Biochemist: A tryptophan on one of the target's strands lies against the binder's third helix. The target is ribosomal protein S18-alanine N-acetyltransferase from the Nitrospinae/Tectomicrobia group, possibly just one domain of it.

Target sequence: MTGAAGTEGSGGPEGSPAKEAPPGLRLRPMRREDIPAVAAIERLSFSLPWSEAAFRRELEEVSHSHLLIVEGPPLQEGGGGAVLGYACWWEVTEECHITDFAVAPAARRRGIGEFLLQGLLEEARKRGMVRATLEVRIGNEAAIGLYEKWGFKSIAMRRRYYPDNDEDALVMWKESL

Starting minibinder, 74 residues: MIFRRLGFRDVFPPELYERARQVLREAEKLPSPEERLRYIAQHMSETRDISIEAYLFYKDVYFYLRAKYYEERE

In silico complex, binder last:
């Protein structure tokens, strides 16, 4: 499982105040019609991508699974905006398990990952989650940096976790939402 | 049965495998995938502050069962 490796942008190099997300962004539940765009980003972002069928099953058949979209400003009046990022998280007792997290390549380094993560954690809290966890490739410094900024800490390492290149994963916990 | 087919990269103590077999047999008595997964998740949560190793083990069991129930189908 590739997790959120290599899919996330972060703030500027100085650790300066996070750049504000572009105006007009909206965080919302994923819908069936988003799946082709989500799957396209997934194929560009992960070595073992979920299929469109897998996204559809997750969306429609798994009640403890929550899928979110970051949508940009409408491209046409009355229409929807582009899918700029998405995430999947699972309710596992009182824990939010982030299982997929991606920002479209063209939208990276614009604060969209931070917007998505902040909104995901707020929704998880509203649904009664009290902690969050994820796995991330040890070499994904940008994602690790973002997660650390939002209170995740590494608590364990899983050796040879990712089957494509035997990369280790960090297991990260956020103890309070 | 299920543990030698899980594709685990970590090796866990034998006593965890024995306890997991019992837990899985109890879960099989429940009527739905959701109830079975919640039962496993309870064991995972209960070990969190006792043994990170056991927590991660039950998380792998949870992921395996979830893939079996929801993610293996085209």
């Amino acid at each position: 499982m590739t997790g959120a490796a290599g899919t996330e942008g972060s703030g500027g190099p100085e650790g300066s105040p996070a750049k504000e997300a572009p105006p007009g962004l909206r965080l919302r539940p994923m819908r069936r019609e988003d799946i082709p765009a989500v799957a396209a980003i997934e194929r560009l972002s992960f070595s073992l991508p979920w299929s469109e069928a897998a996204f559809r099953r997750e969306l429609e058949e798994v009640s403890h699974s929550h899928l979110l979209i970051v949508e940009g400003p409408p491209l046409q009046e009355g229409g929807g905006g582009a899918v700029l990022g998405y995430a999947c998280w699972w309710e596992v007792t009182e824990e939010c398990h982030i299982t997929d997290f991606a920002v479209a390549p063209a939208a990276r380094r614009r604060g969209i990952g931070e917007f998505l993560l902040q909104g995901l954690l707020e929704e998880a809290r509203k649904r009664g989650m009290v902690r969050a966890t994820l796995e991330v490739r040890i070499g994904n410094e940008a994602a690790i940096g973002l997660y650390e900024k939002w209170g995740f800490k590494s608590i364990a390492m899983r050796r040879r976790y990712y089957p494509d290149n035997d990369e280790d994963a960090l297991v990260m916990w956020k103890e309070s939402l | 049965m299920i543990f030698r087919r899980l594709g685990f990269r970590d090796v866990f103590p034998p006593e965890l495998y024995e306890r997991a077999r019992q837990v899985l047999r109890e879960a099989e008595k429940l009527p739905s995938p959701e109830e079975r997964l919640r039962y496993i998740a309870q064991h995972m949560s209960e070990t969190r502050d006792i043994s990170i190793e056991a927590y991660l083990f039950y998380k792998d069991v949870y992921f395996y069962l979830r893939a079996k129930y929801y993610e293996e189908r085209e």

Structural biologist: That is the target's Trp90. Every structure and change in binding here is a computational prediction, not an observation. Substitutions are always in the binder, and the partners I name for a binder residue belong to the target. Each trial is compared with the parent, the best design so far.

Biochemist: How does Arg66→His, in helix 3, change affinity for the target?

Structural biologist: Probably raises it, so His66 is kept. Arginine forms a salt bridge with Glu58, hydrogen-bonds to His64 and lies against Trp90. Histidine hydrogen-bonds to Glu58 and nestles against both Val62 and Trp90, while the binder's Ile52 gains Trp173. A compact polar ring may suit this partly hydrophobic spot better than a long, flexible chain.

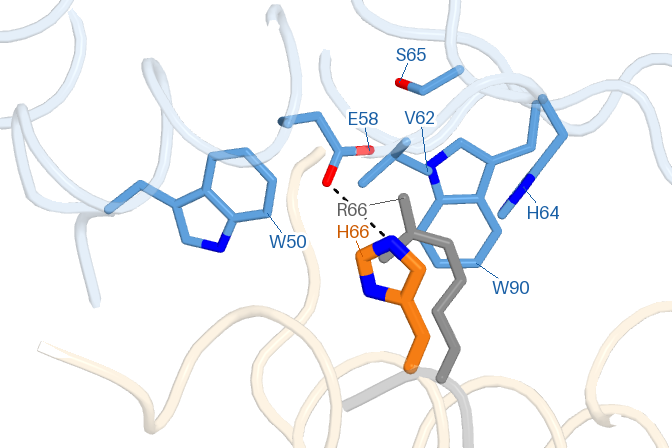
Arg66→His near the target's Glu58, Val62, His64 and Trp90, with the old side chain gray, the new one orange and target residues blue. Here and below, any dashes link polar atoms that lie close in one sampled model; the description keeps to bonds found in a majority of the models.

Biochemist: How does Glu71→His, further along that helix, look for binding?

Structural biologist: Promising: predicted binding improves, and His71 joins the parent. Glutamate only grazes Arg57, whereas histidine rests on Trp50 and Ala54 and hydrogen-bonds to Glu58. The binder's Phe63 also picks up Thr99. A ring that can donate a hydrogen bond seems a better neighbor for Glu58 than another acid.

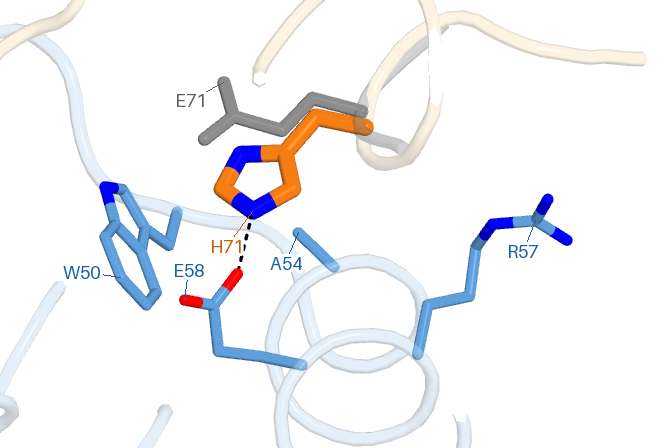
Glu71→His with the target's Trp50, Ala54, Arg57 and Glu58.

Biochemist: Is the variant combining Phe3→Arg, Arg21→Glu and Tyr55→Trp an upgrade or a downgrade?

Structural biologist: Neither; a predicted sideways move, so the parent stays. Position 3 loses its faint touch on Trp50, and position 21, in helix 1, has no lasting partner either way. In helix 3, Tyr55 hydrogen-bonds to Glu95 and leans on Trp173. Tryptophan trades Glu95 for packing against Thr133 and Val171, while the binder's Ile52 loses Trp173. The individual effects cannot be separated here.

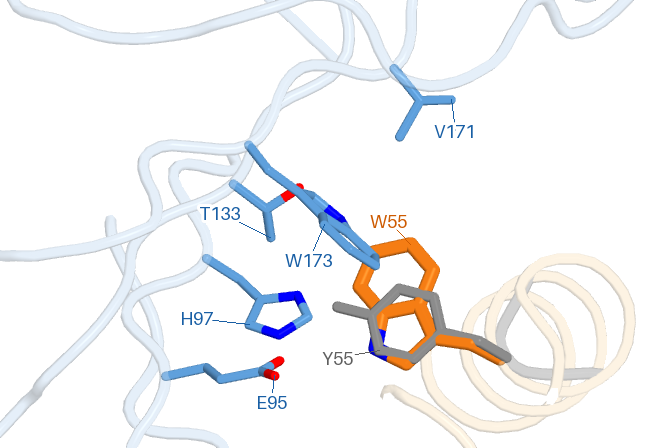
Tyr55→Trp among the target's Glu95, Thr133, Val171 and Trp173.

Biochemist: What does Phe3→Arg alone do to affinity?

Structural biologist: Probably leaves it unchanged, and it is not kept. In the binder's N-terminal loop, phenylalanine brushes Trp50, while arginine settles against the target's Met1 without finding a charged partner.

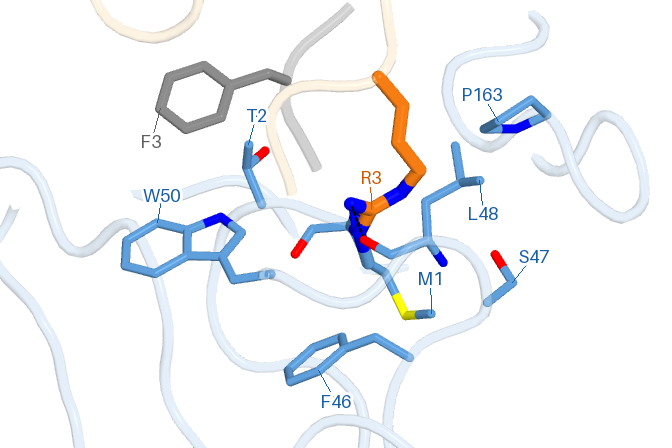
Phe3→Arg with the target's Met1, Leu48 and Trp50.

Biochemist: How does Met44→Phe, in helix 2, look?

Structural biologist: Poor; predicted binding deteriorates, so methionine stays. Both side chains sit against Val92, but with phenylalanine the binder's Lys59 loses a hydrogen bond to His97. A rigid ring may fit less easily than flexible methionine, though the contacts do not settle that.

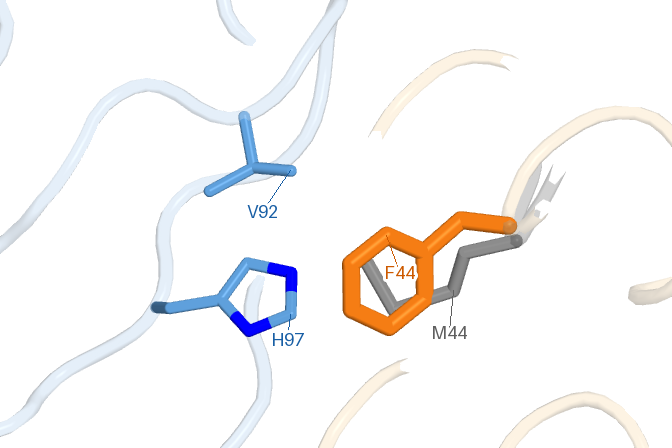
Met44→Phe beside the target's Val92 and His97.

Biochemist: Is Arg5→Lys an upgrade or a downgrade?

Structural biologist: Neither, in the prediction, and the parent stands. This loop position keeps its positive charge, and neither side chain has a lasting hold on the target.

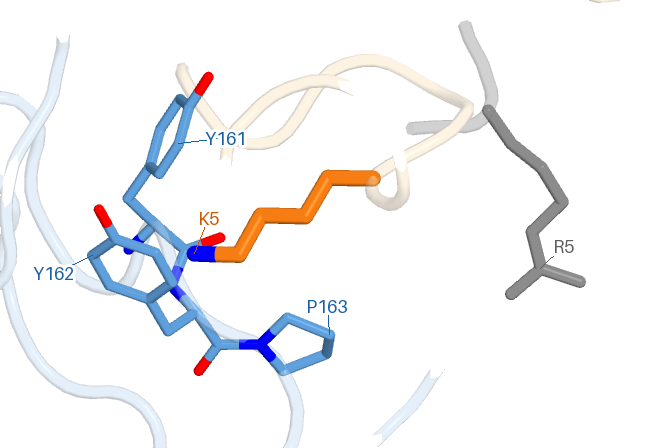
Arg5→Lys near the target's Tyr161, Tyr162 and Pro163, with the old binder overlaid on the new pose.

Biochemist: How does Tyr70→Ser, in helix 3, change affinity?

Structural biologist: Probably lowers it a great deal, so tyrosine stays. Tyr70 makes a backbone hydrogen bond with Arg57 and covers Val62; serine keeps neither. The binder's His66 also loses its bond to Glu58, and His71 comes away from Trp50 and Ala54. I infer that the large ring seats this whole end of the helix.

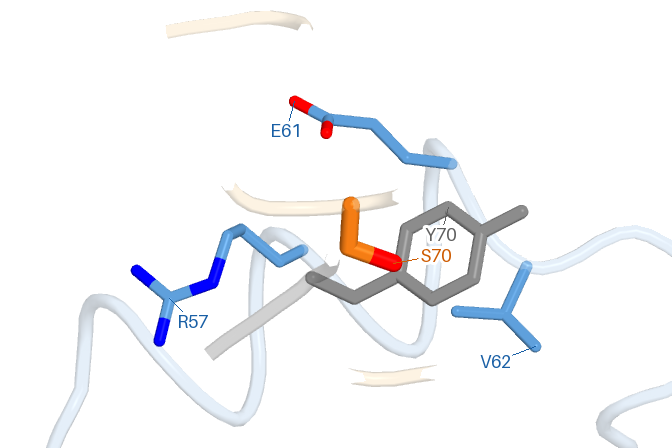
Tyr70→Ser with the target's Arg57, Glu61 and Val62.

Biochemist: How does Phe3→Lys look for binding?

Structural biologist: Unremarkable, with predicted binding unchanged and the parent retained. A marginal contact with Trp50 gives way to an equally marginal one with Leu48.

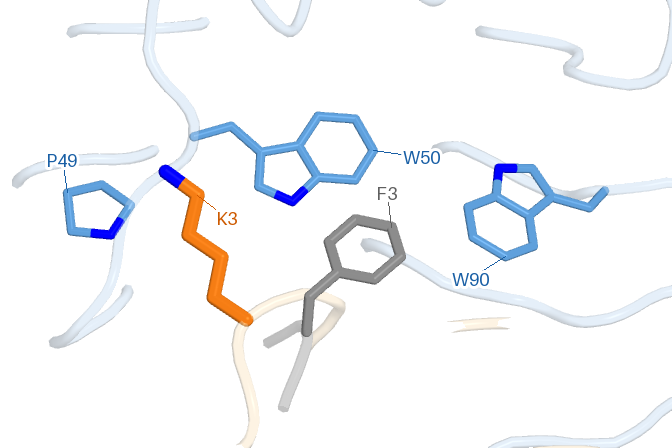
Phe3→Lys near the target's Pro49, Trp50 and Trp90.

Biochemist: Is Arg48→Glu, in helix 2, an upgrade or a downgrade?

Structural biologist: A predicted downgrade, and it is dropped. Arginine forms salt bridges with Glu95 and Glu175, despite the nearby positive charge of Arg131. Glutamate pairs with Arg131 and still lies on Trp173, but gives up the acidic partners and puts negative charge beside Glu95. The binder's Lys59 also loses its hydrogen bond to His97. The acids seem to matter more in this mixed patch.

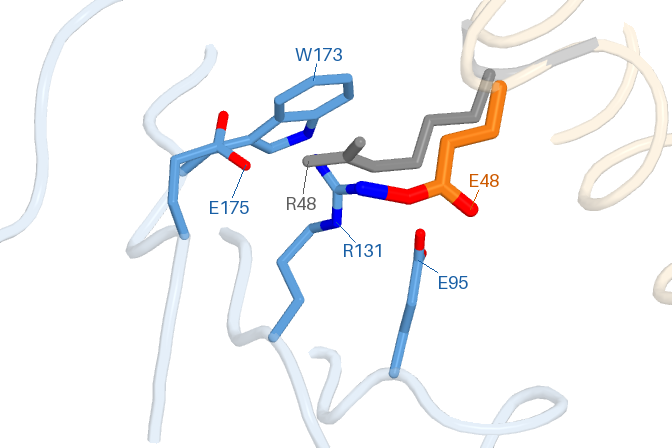
Arg48→Glu among the target's Glu95, Arg131, Trp173 and Glu175.

Biochemist: What does Ser45→Thr, in the same helix, do to affinity?

Structural biologist: Probably leaves it unchanged, so serine stays. Both rest against Thr93. Threonine, a methyl group larger, also reaches Glu95, to no evident benefit.

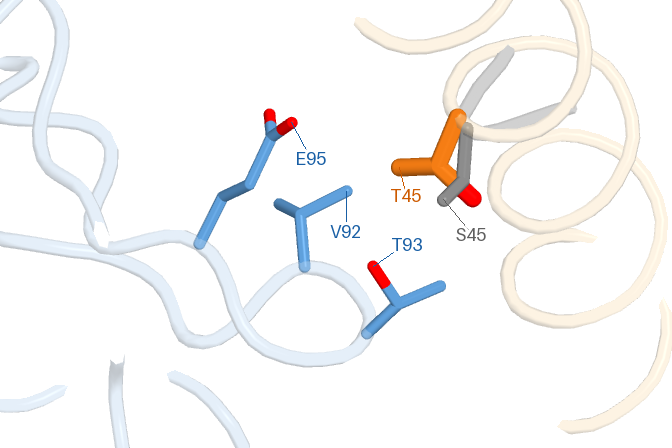
Ser45→Thr with the target's Val92, Thr93 and Glu95.

Biochemist: How does Glu34→Lys look?

Structural biologist: Unremarkable; predicted binding holds, and the parent is unchanged. Either side chain hydrogen-bonds from helix 2 to Ser63. A hydroxyl can both donate and accept, which may explain why reversing the charge is tolerated.

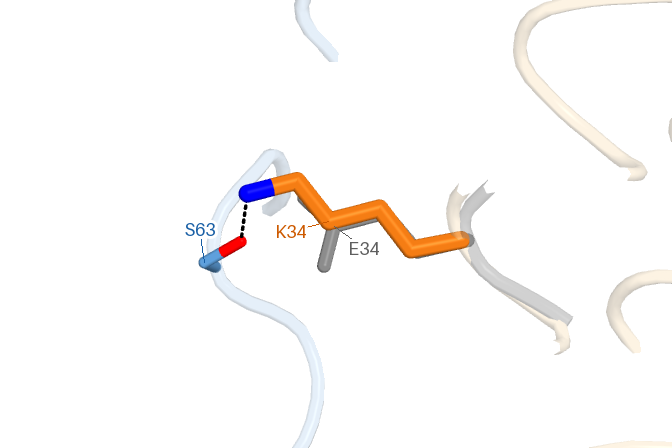
Glu34→Lys beside the target's Ser63.

Biochemist: Is Phe63→Gln, in helix 3, an upgrade or a downgrade?

Structural biologist: A sideways move in the model, and it is not kept. Phenylalanine lies against Trp90 and Thr99; glutamine instead hydrogen-bonds to Glu135 and Tyr161. The binder's Lys59 switches its hydrogen bond from His97 to Thr133. The polar gains apparently offset the lost packing.

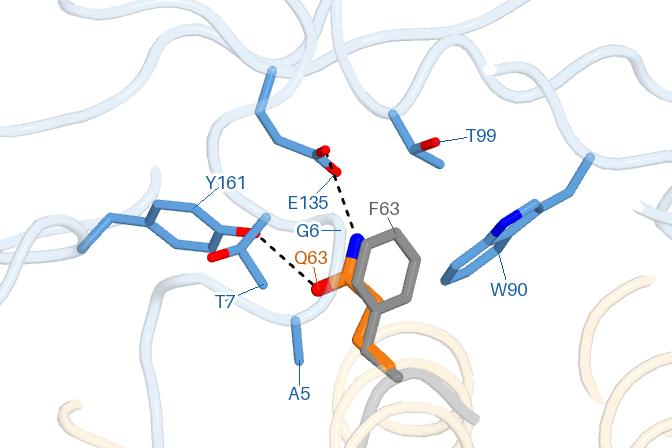
Phe63→Gln with the target's Trp90, Thr99, Glu135 and Tyr161.

Biochemist: How does Phe3→Ala change affinity?

Structural biologist: Probably not at all, and the parent stays. Alanine gives up the light contact with Trp50 and finds no replacement, suggesting that the phenylalanine ring contributes little.

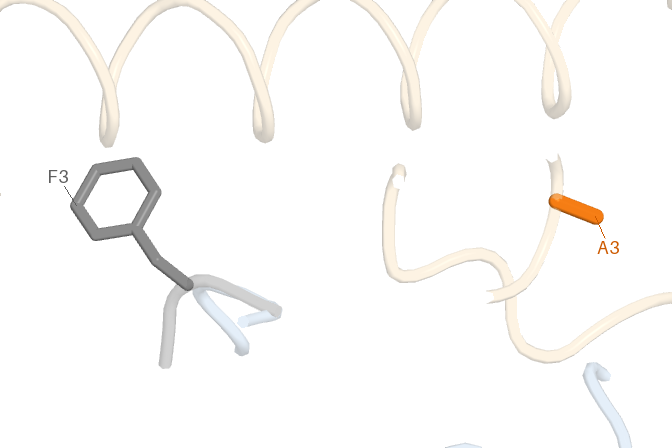
Phe3→Ala with the old binder overlaid on the new pose and no target residue close enough to draw.

Biochemist: How does Leu37→Phe, in helix 2, look for binding?

Structural biologist: Poor; predicted binding weakens, so leucine stays. Leucine hardly reaches His64, while phenylalanine sits against it. That added contact does not explain the loss.

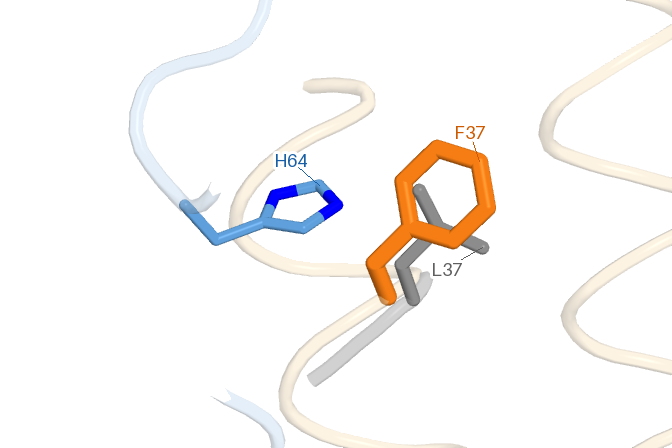
Leu37→Phe beside the target's His64.

Biochemist: Is the variant with Ile2→Pro, Phe3→Arg and Arg5→Lys an upgrade or a downgrade?

Structural biologist: A predicted upgrade, and all three enter the parent. The N-terminal loop exchanges faint contacts with Leu48 and Trp50 for a closer fit. Pro2 rests on Thr99. Arg3 lies against Tyr161 and makes a backbone hydrogen bond with it, despite the like charge of Arg158 nearby. Lys5 remains free. The binder's Met1 now meets Phe46, pairs backbone to backbone with Glu135 and makes a backbone hydrogen bond with Tyr162.

Arg3 and Lys5 each make little difference alone. Proline may help by restricting the loop's shape, but no trial isolates it, so the credit belongs to the combination.

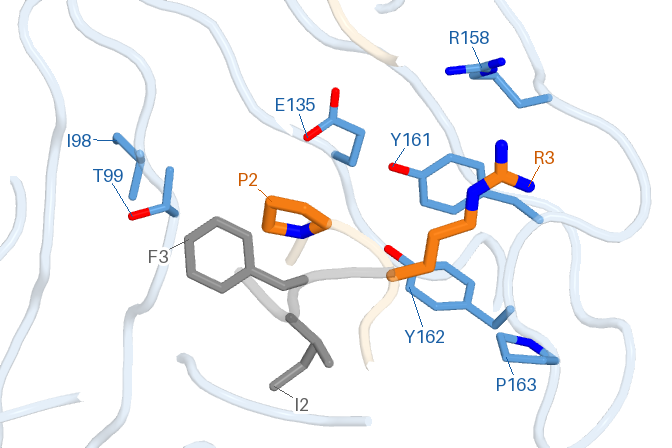
Ile2→Pro and Phe3→Arg near the target's Thr99, Glu135, Arg158 and Tyr161, with the old binder overlaid on the new pose.

Biochemist: How do Arg3→Gln, Ala41→His and Tyr62→Asp together change affinity?

Structural biologist: Probably lower it sharply, so none is kept. Gln3 leaves Tyr161 for Phe46, Tyr162 and a hydrogen bond to Arg137. In helix 2, Ala41 skims Val92 and Thr93, while histidine presses on His64 and Val92. In helix 3, Tyr62 hydrogen-bonds to His64 and covers Trp90 and Val92, whereas aspartate scarcely reaches Trp90. The binder shifts, and its Met1 loses Phe46, Glu135 and Tyr162. Replacing a ring with a short acid on a hydrophobic surface is a plausible cause, but any of the three could contribute.

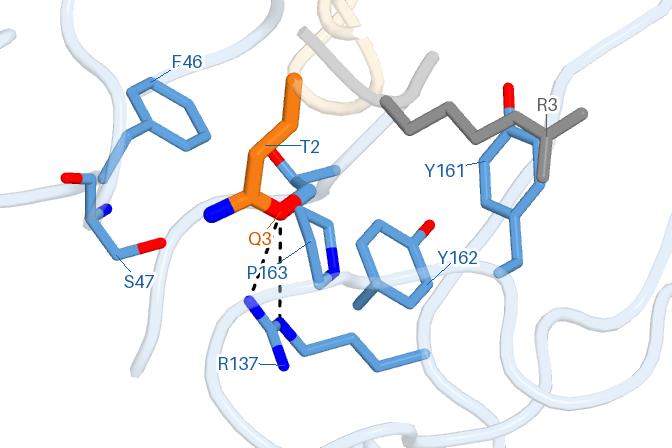
Arg3→Gln with the target's Phe46, Arg137, Tyr161 and Tyr162.

Biochemist: How does Tyr55→Trp look by itself on this parent?

Structural biologist: Poor; predicted binding deteriorates, and tyrosine stays. Tryptophan again gives up the Glu95 hydrogen bond and lies on Thr133, Val171 and Trp173. The binder's Met44 gains His97, but its Met1 loses Phe46 and Tyr162, and Pro2 moves from Thr99 to Tyr161. The earlier combination containing Trp55 comes out level, so the cost may depend on context, perhaps on disturbing the newly seated loop.

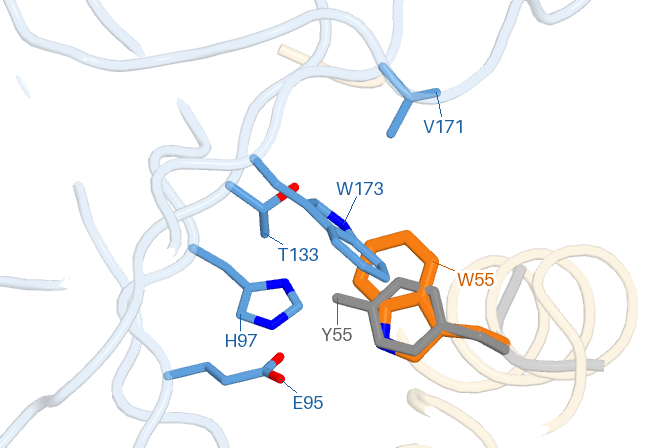
Tyr55→Trp with the target's Glu95, His97, Thr133, Val171 and Trp173.

Biochemist: Is the variant with Arg4→Gln, Leu56→Gln and Tyr62→Trp an upgrade or a downgrade?

Structural biologist: A predicted downgrade, so the parent stands. In the loop, Arg4 forms a salt bridge with Glu42 and lies along Leu48 and Trp50; glutamine only brushes Leu48. In helix 3, Leu56 fits against Arg158 and Val171, which glutamine hardly reaches. Trp62 still covers Trp90 and Val92, but meets His64 without the hydrogen bond. The binder's Met1 loses its bond to Tyr162, Ser45 leaves Thr93, and Arg3 bonds differently to Tyr161. The blame cannot be pinned on one substitution.

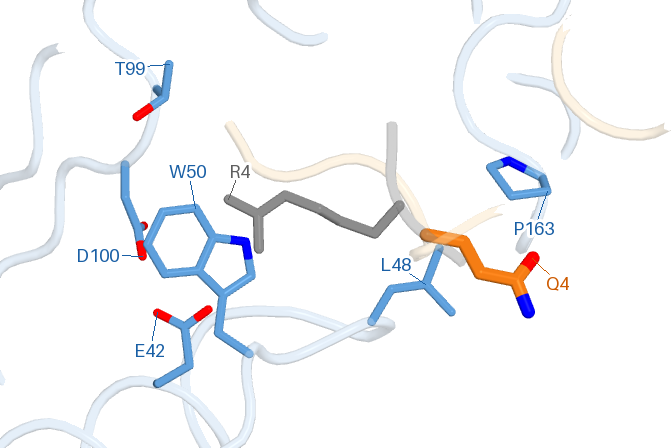
Arg4→Gln near the target's Glu42, Leu48 and Trp50.

Biochemist: Which design is best overall?

Structural biologist: The one carrying Ile2→Pro, Phe3→Arg, Arg5→Lys, Arg66→His and Glu71→His. It is predicted to bind far better than the start, with a confidently modelled interface.

Final sequence: MPRRKLGFRDVFPPELYERARQVLREAEKLPSPEERLRYIAQHMSETRDISIEAYLFYKDVYFYLHAKYYHERE

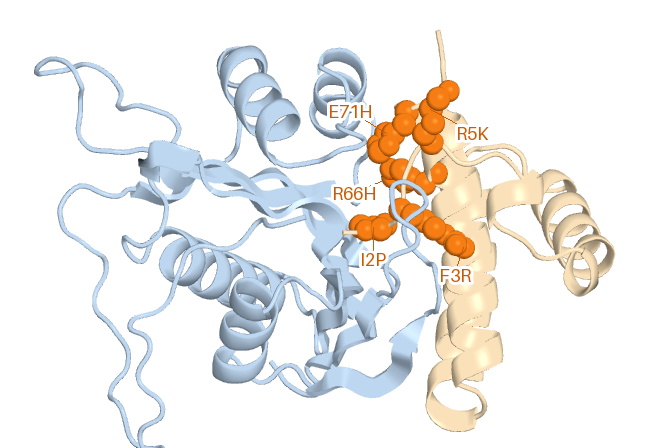
The final complex, with the target pale blue, the binder pale orange and side chains that differ from the start shown as orange spheres.

Biochemist: So what does this target want from a binder?

Structural biologist: The predictions favor rings at the end of helix 3: histidines at binder positions 66 and 71, both hydrogen-bonding to the target's Glu58, and Tyr70 against its Val62. They favor a positive side chain at 48, facing Glu95 and Glu175, flexible methionine at 44 against Val92, and tyrosine at 55, bonded to Glu95. The binder's Lys59 and Asp60 pair with Glu135 and Arg158, though neither is tested.

On evidence from combined substitutions, they also favor an N-terminal loop with Pro2 and Arg3 seated against Thr99 and Tyr161, Arg4 reaching Glu42, hydrophobic Leu56 against Val171, and Tyr62 over Trp90. Binder positions 5, 34, 45 and 63 tolerate the alternatives tried. The changes to avoid are shrinking Tyr70 to serine, putting an acid at 48, and adding larger rings at 37, 44 or, with the loop seated, 55.